# Substitutions in a minibinder against a Polynucleobacter DUF4936 family protein

Target sequence: MTLYVYFKFFVSDHPMIAGSIREMQEQLLLEYPSLNCDLLKRPHADEEGRETWMEVYRGVASEPSQFIERLKELAFKNDLPQPRRNEIFISID

Starting binder: SEEDKERARRFLEALEELARREFRENNPYGISEEEFEDVLELIEELAEEYPDAGYEELLDELYEMAKGLPEDAQDFLFQVVYLAKRAIQ

Every structure and binding outcome below is a computer prediction rather than a measurement.

## D75->N and Y82->F

In the binder's fourth helix, D75 formed a salt bridge with target K72, while Y82 hydrogen-bonded to target H14 and lay against H14, L80, P81 and Q82. The mutant ranked lower than the starting design and could not be placed reliably on the target. Losing the charge, the hydroxyl or both may have been responsible.

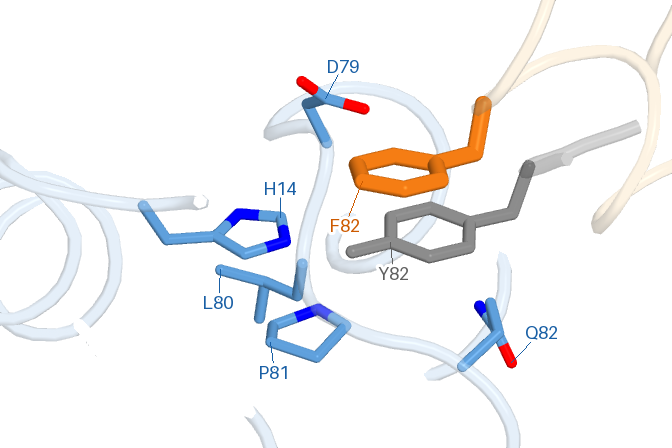
Y82->F beside target H14, D79, L80, P81 and Q82, with the old side chain gray, the new one orange and target residues blue. These views use one predicted model apiece and draw its polar contacts as dashes; the text counts only contacts that most of the models share.

## E71->K and Q74->F

Binder E71 and Q74, also in helix 4, only grazed target K72. Predicted binding became far weaker, with no dependable pose. A new lysine might repel K72, and phenylalanine might crowd it, but the effects were not separated.

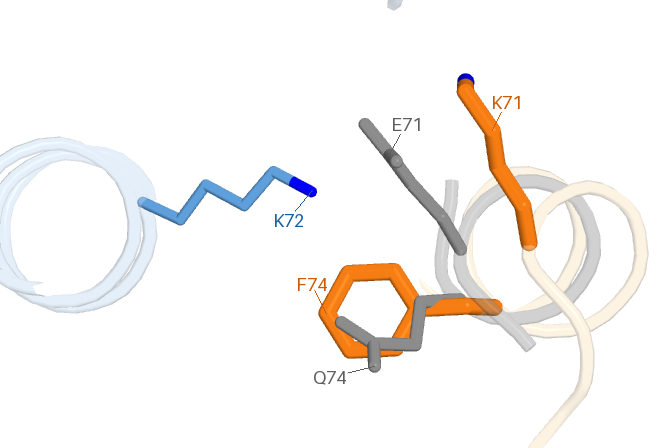
E71->K and Q74->F near target K72.

## F78->L and Q79->Y

Further along that helix, binder F78 rested on target K72 and F76, and binder Q79 on target Q82. This mutant ranked higher and became the best design so far. Leucine kept both contacts, tyrosine reached target P83 as well as Q82, and binder Q74 gained a hydrogen bond to K72. Aromatic rings often stack well on proline, though either substitution could have supplied the gain.

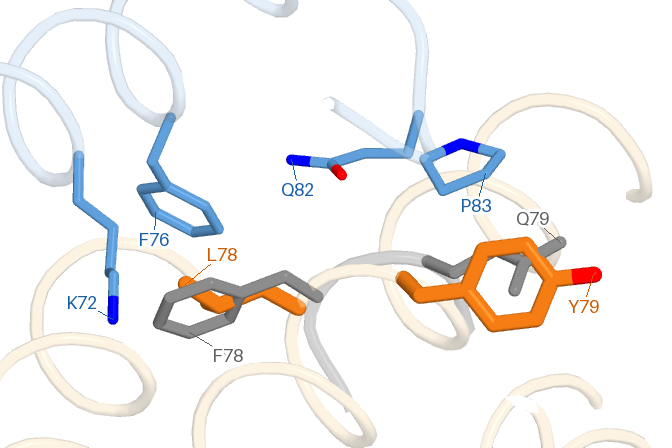
F78->L and Q79->Y with target K72, F76, Q82 and P83.

## L78->F and Y82->N

Binder L78, against target K72 and F76, reverted to phenylalanine, while Y82, against the target's H14 and L80–Q82 loops, became asparagine. The pair ranked far below the best design so far. N82 made only a hydrogen bond to the backbone of target L80, and F78 traded K72 for target Q82. Asparagine was probably too small to replace the ring.

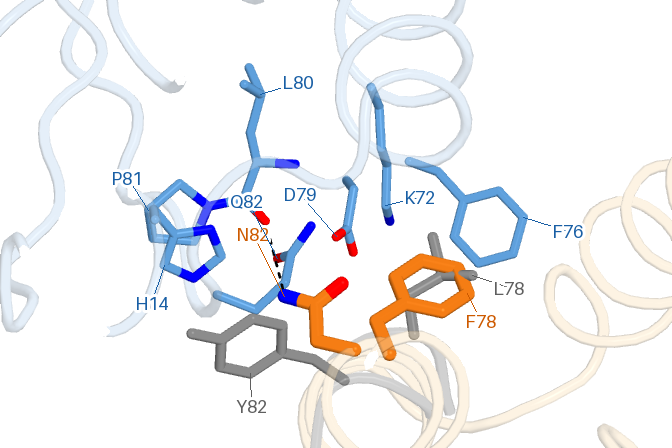
L78->F and Y82->N among target H14, K72, F76 and D79–Q82.

## Q74->G

Glycine removed the binder side chain that hydrogen-bonded to target K72. The ranking hardly moved, and the substitution was not kept. G74 made no lasting contact, suggesting that this bond contributed little.

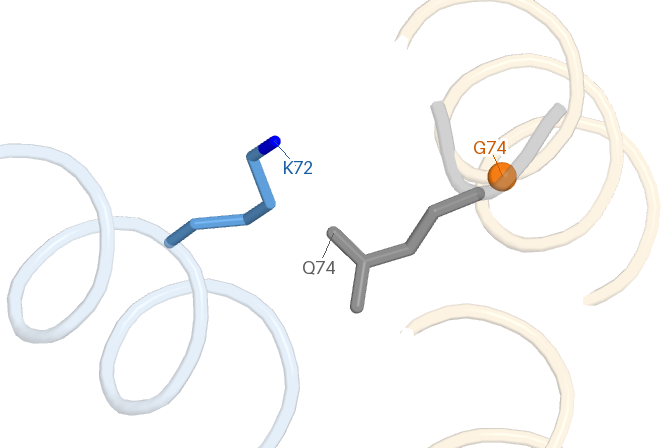
Q74->G near target K72.

## Y63->H and Y82->I

Binder Y63, in helix 3, lay against target E73 and F76 and hydrogen-bonded to the E73 backbone. It was replaced along with Y82, the partner of target H14. The mutant was predicted to bind far more weakly and had no trustworthy pose. Shrinking both tyrosines plausibly weakened two patches at once.

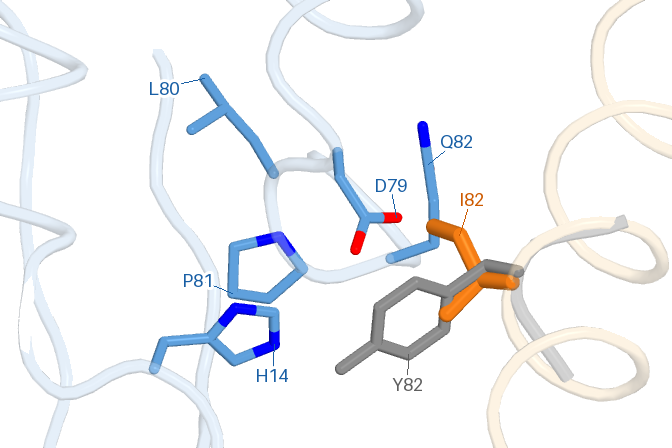
Y82->I, laid onto the earlier design's pose, with target H14 and D79–Q82.

## Y82->E

Here only binder Y82 changed, putting an acid where the ring had met target H14 and L80–Q82. The ranking fell steeply, and no convincing complex emerged. Glutamate lacks a flat face for packing and might also be repelled by target D79.

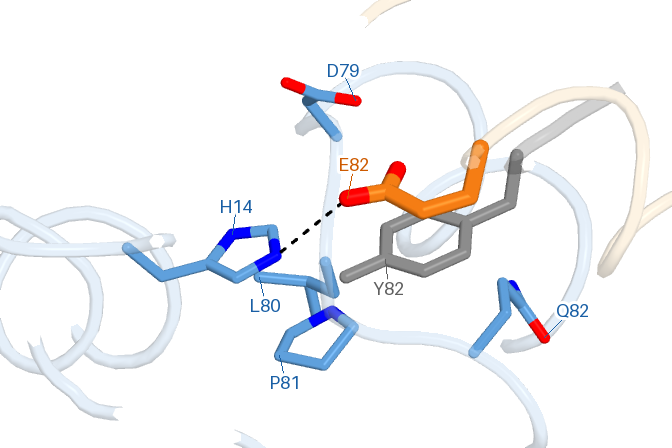
Y82->E beside target H14 and D79–Q82.

## Y29->H and Y82->D

Y29, in a binder loop, brushed target Q82 and P83, while Y82 bridged target H14 and L80–Q82. The mutant ranked lower. H29 skimmed target P83 and R85. D82 hydrogen-bonded to H14 and the Q82 backbone but lost the L80 and P81 packing and sat near the like-charged target D79. Those hydrogen bonds may explain why the drop was smaller than with glutamate.

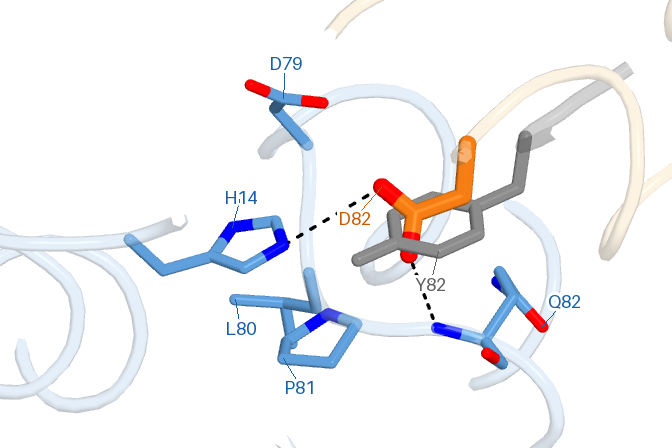
Y82->D beside target H14 and D79–Q82.

## L78->F and V81->A

Both binder residues, in helix 4, touched target F76, and L78 also met target K72. Predicted binding weakened. F78 and A81 still reached F76, but position 78 lost K72, as did binder Q74. The bulkier ring may have fitted less well, although this pair alone could not establish that.

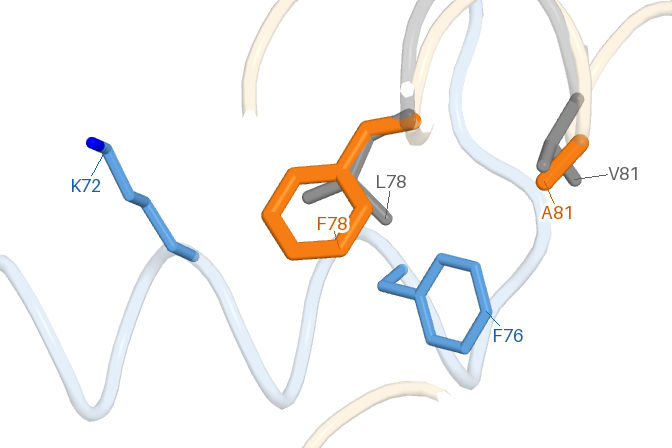
L78->F and V81->A with target K72 and F76.

## Y82->H

Histidine offered a smaller, polar ring in place of binder Y82, which covered target H14 and L80–Q82. This mutant ranked far lower, and its position on the target was uncertain. Aromaticity alone seemed insufficient, perhaps because histidine lacks tyrosine's reach.

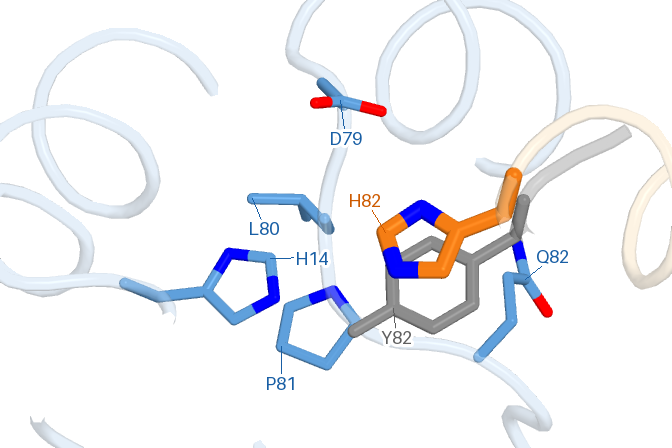
Y82->H beside target H14 and D79–Q82.

## L59->T and D60->E

In helix 3, binder L59 lightly touched target F76, and D60 formed a salt bridge with target K77. Predicted binding was essentially unchanged, so neither substitution was carried forward. T59 remained at the fringe of F76 and E60 lost the bridge, which was apparently dispensable.

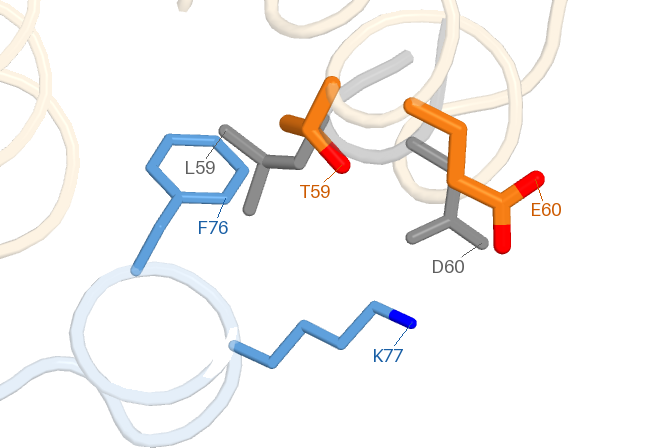
L59->T and D60->E with target F76 and K77.

## E41->A and V81->A

Binder E41, in helix 2, had no persistent target contact, whereas V81 leaned on target F76. The mutant ranked about level with the best design so far and was set aside. A81 still touched F76, and binder K85 gained contacts there. Since alanine seemed tolerated, L78->F was the likelier cause of the earlier loss with V81->A.

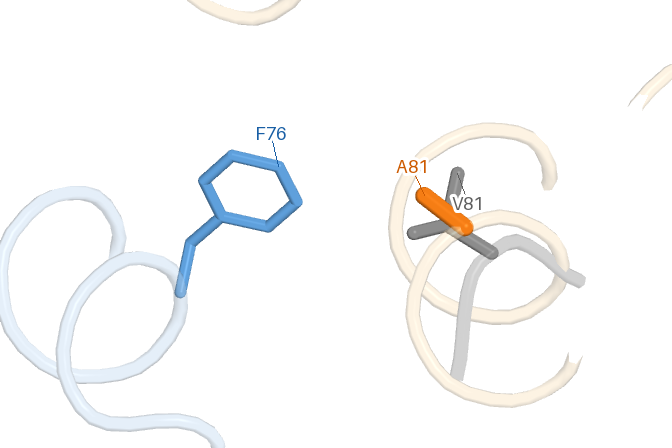
V81->A beside target F76.

## Y63->E and E71->Q

Binder Y63 sat against target E73 and F76, and binder E71 at the edge of target K72. Together the substitutions lowered the ranking. E63 kept F76 and formed a salt bridge with target K77, but lost the backbone hydrogen bond and brought negative charge close to E73. Q71 still only grazed K72. Repulsion and the missing ring may have outweighed the new bridge.

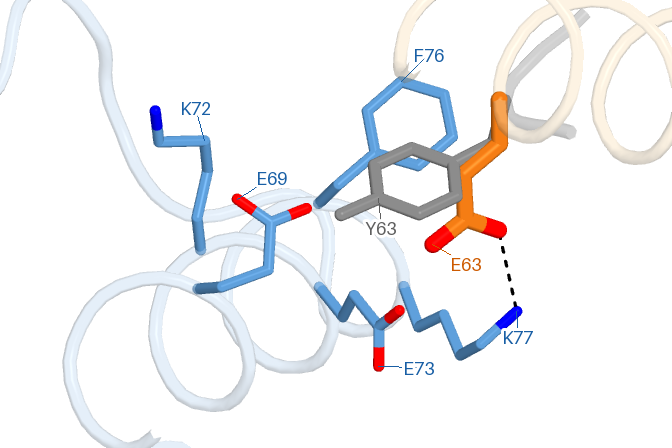
Y63->E among target E69, K72, E73, F76 and K77.

## D75->E and L78->S

Binder D75 paired with target K72, and L78 nestled against K72 and F76. The mutant was predicted to bind much more weakly, with no reliable placement. Serine removed hydrophobic surface, and the longer acid may have distorted the salt bridge; either could have mattered.

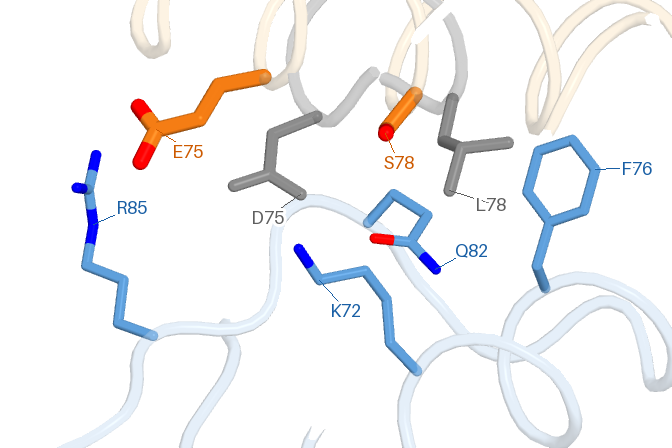
D75->E and L78->S with target K72, F76, Q82 and R85.

## Y82->A

Alanine cut binder Y82, with its contacts to target H14 and L80–Q82, down to a methyl group. A large fall in ranking followed. A82 touched only target Q82. With no new charge involved, the loss pointed to the value of the tyrosine side chain itself.

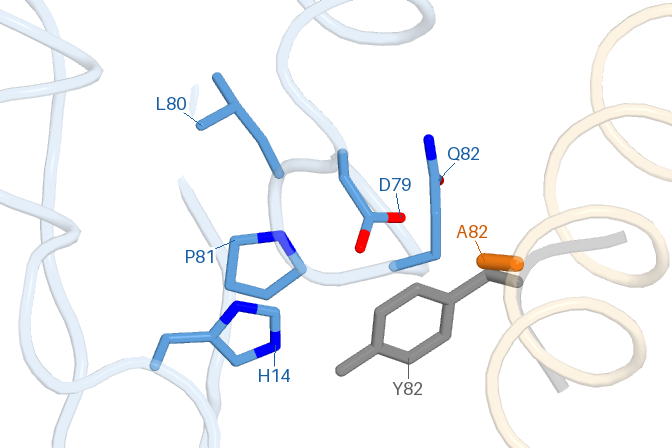
Y82->A beside target H14 and D79–Q82.

## Y63->W

Tryptophan enlarged the binder ring that lay on target E73 and F76. The mutant was predicted to bind more tightly and became the best design so far. W63 spread across target E69, K72, E73 and F76 and hydrogen-bonded to E73. The broader ring probably covered more of this helix, where even charged side chains offer nonpolar stems.

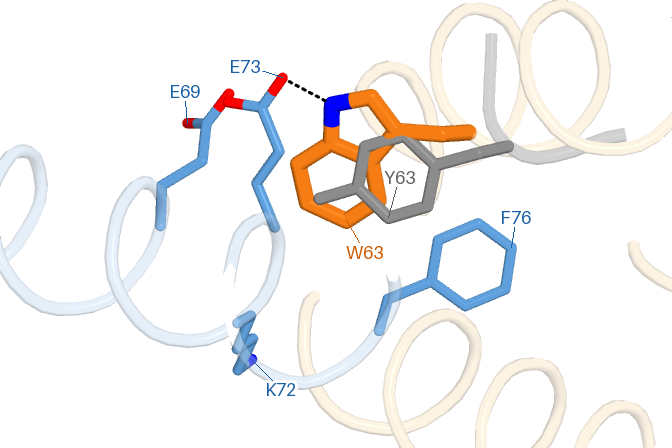
Y63->W against target E69, K72, E73 and F76.

## E16->R and Y29->V

Binder E16, in helix 1, made no steady contact, and Y29 skimmed target Q82, P83 and R84. The ranking rose, and both substitutions were kept. R16 made no steady contact either, and V29 brushed target P83 and R85. The backbone of binder P28 gained a hydrogen bond to R85, while W63 lost its bond to target E73. Valine may have let the loop settle closer, but a charge effect from R16 remained possible.

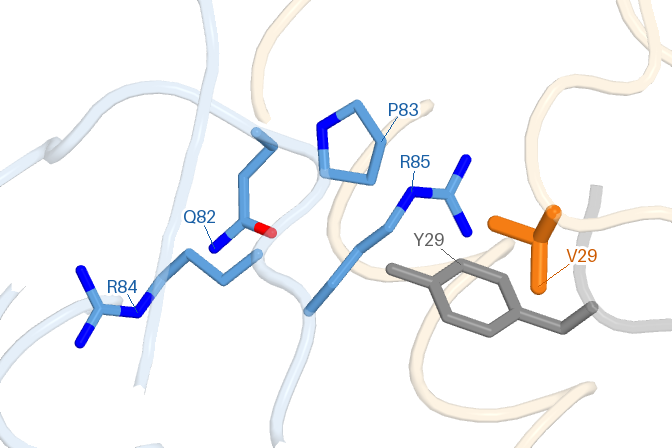
Y29->V near target Q82, P83, R84 and R85.

## Q74->M

Methionine replaced binder Q74, which hydrogen-bonded to target K72. This mutant ranked higher and was carried forward. M74 made only glancing contact with K72, so the contacts did not explain the gain.

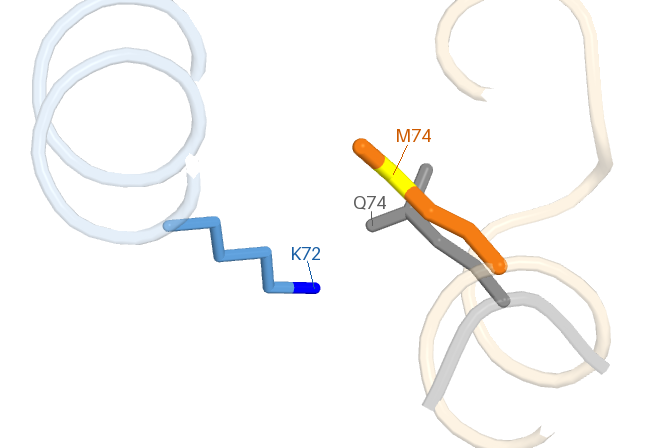
Q74->M near target K72.

## What this target wants from a binder

The best design overall carried E16->R, Y29->V, Y63->W, Q74->M, F78->L and Q79->Y. It ranked far above the start, with a confidently predicted interface.

Final binder: SEEDKERARRFLEALRELARREFRENNPVGISEEEFEDVLELIEELAEEYPDAGYEELLDELWEMAKGLPEDAMDFLLYVVYLAKRAIQ

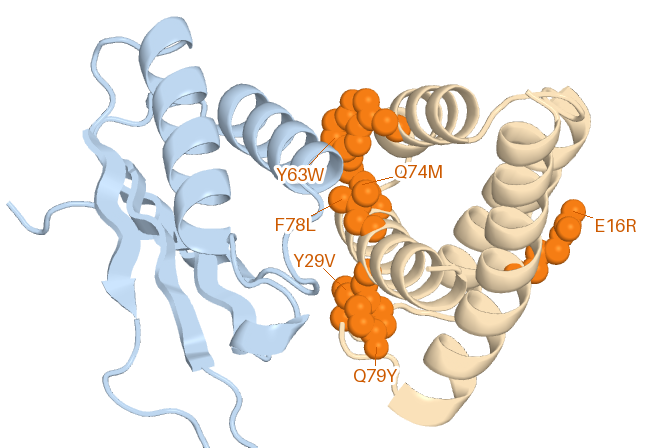
The final complex, with the target pale blue, the binder pale orange and side chains that differ from the start as orange spheres.

The predictions favored two main anchors. One was binder Y82, which hydrogen-bonded to target H14 and covered L80–Q82. Every mutant that replaced it ranked lower, including the single substitutions to glutamate, histidine and alanine. Nearby, binder Y79 lay on target Q82 and P83, although its benefit was never isolated.

The other was a hydrophobic cluster around target F76, made of binder L59, L62, W63, L78 and V81. A large aromatic suited position 63, and leucine appeared preferable at 78, while 59 and 81 seemed to tolerate smaller residues.

Complementary charges bordered these anchors: binder E71 and D75 paired with target K72, binder K85 with target D79, and binder R86 with target D13, though none was tested alone. Methionine was favored at binder position 74, where a hydrogen bond appeared unnecessary.

The predictions argued most firmly against replacing Y82. More tentatively, since these came from paired substitutions, they disfavored smaller polar residues at binder positions 63 and 78, altering D75, and placing like charges beside target K72 or E73.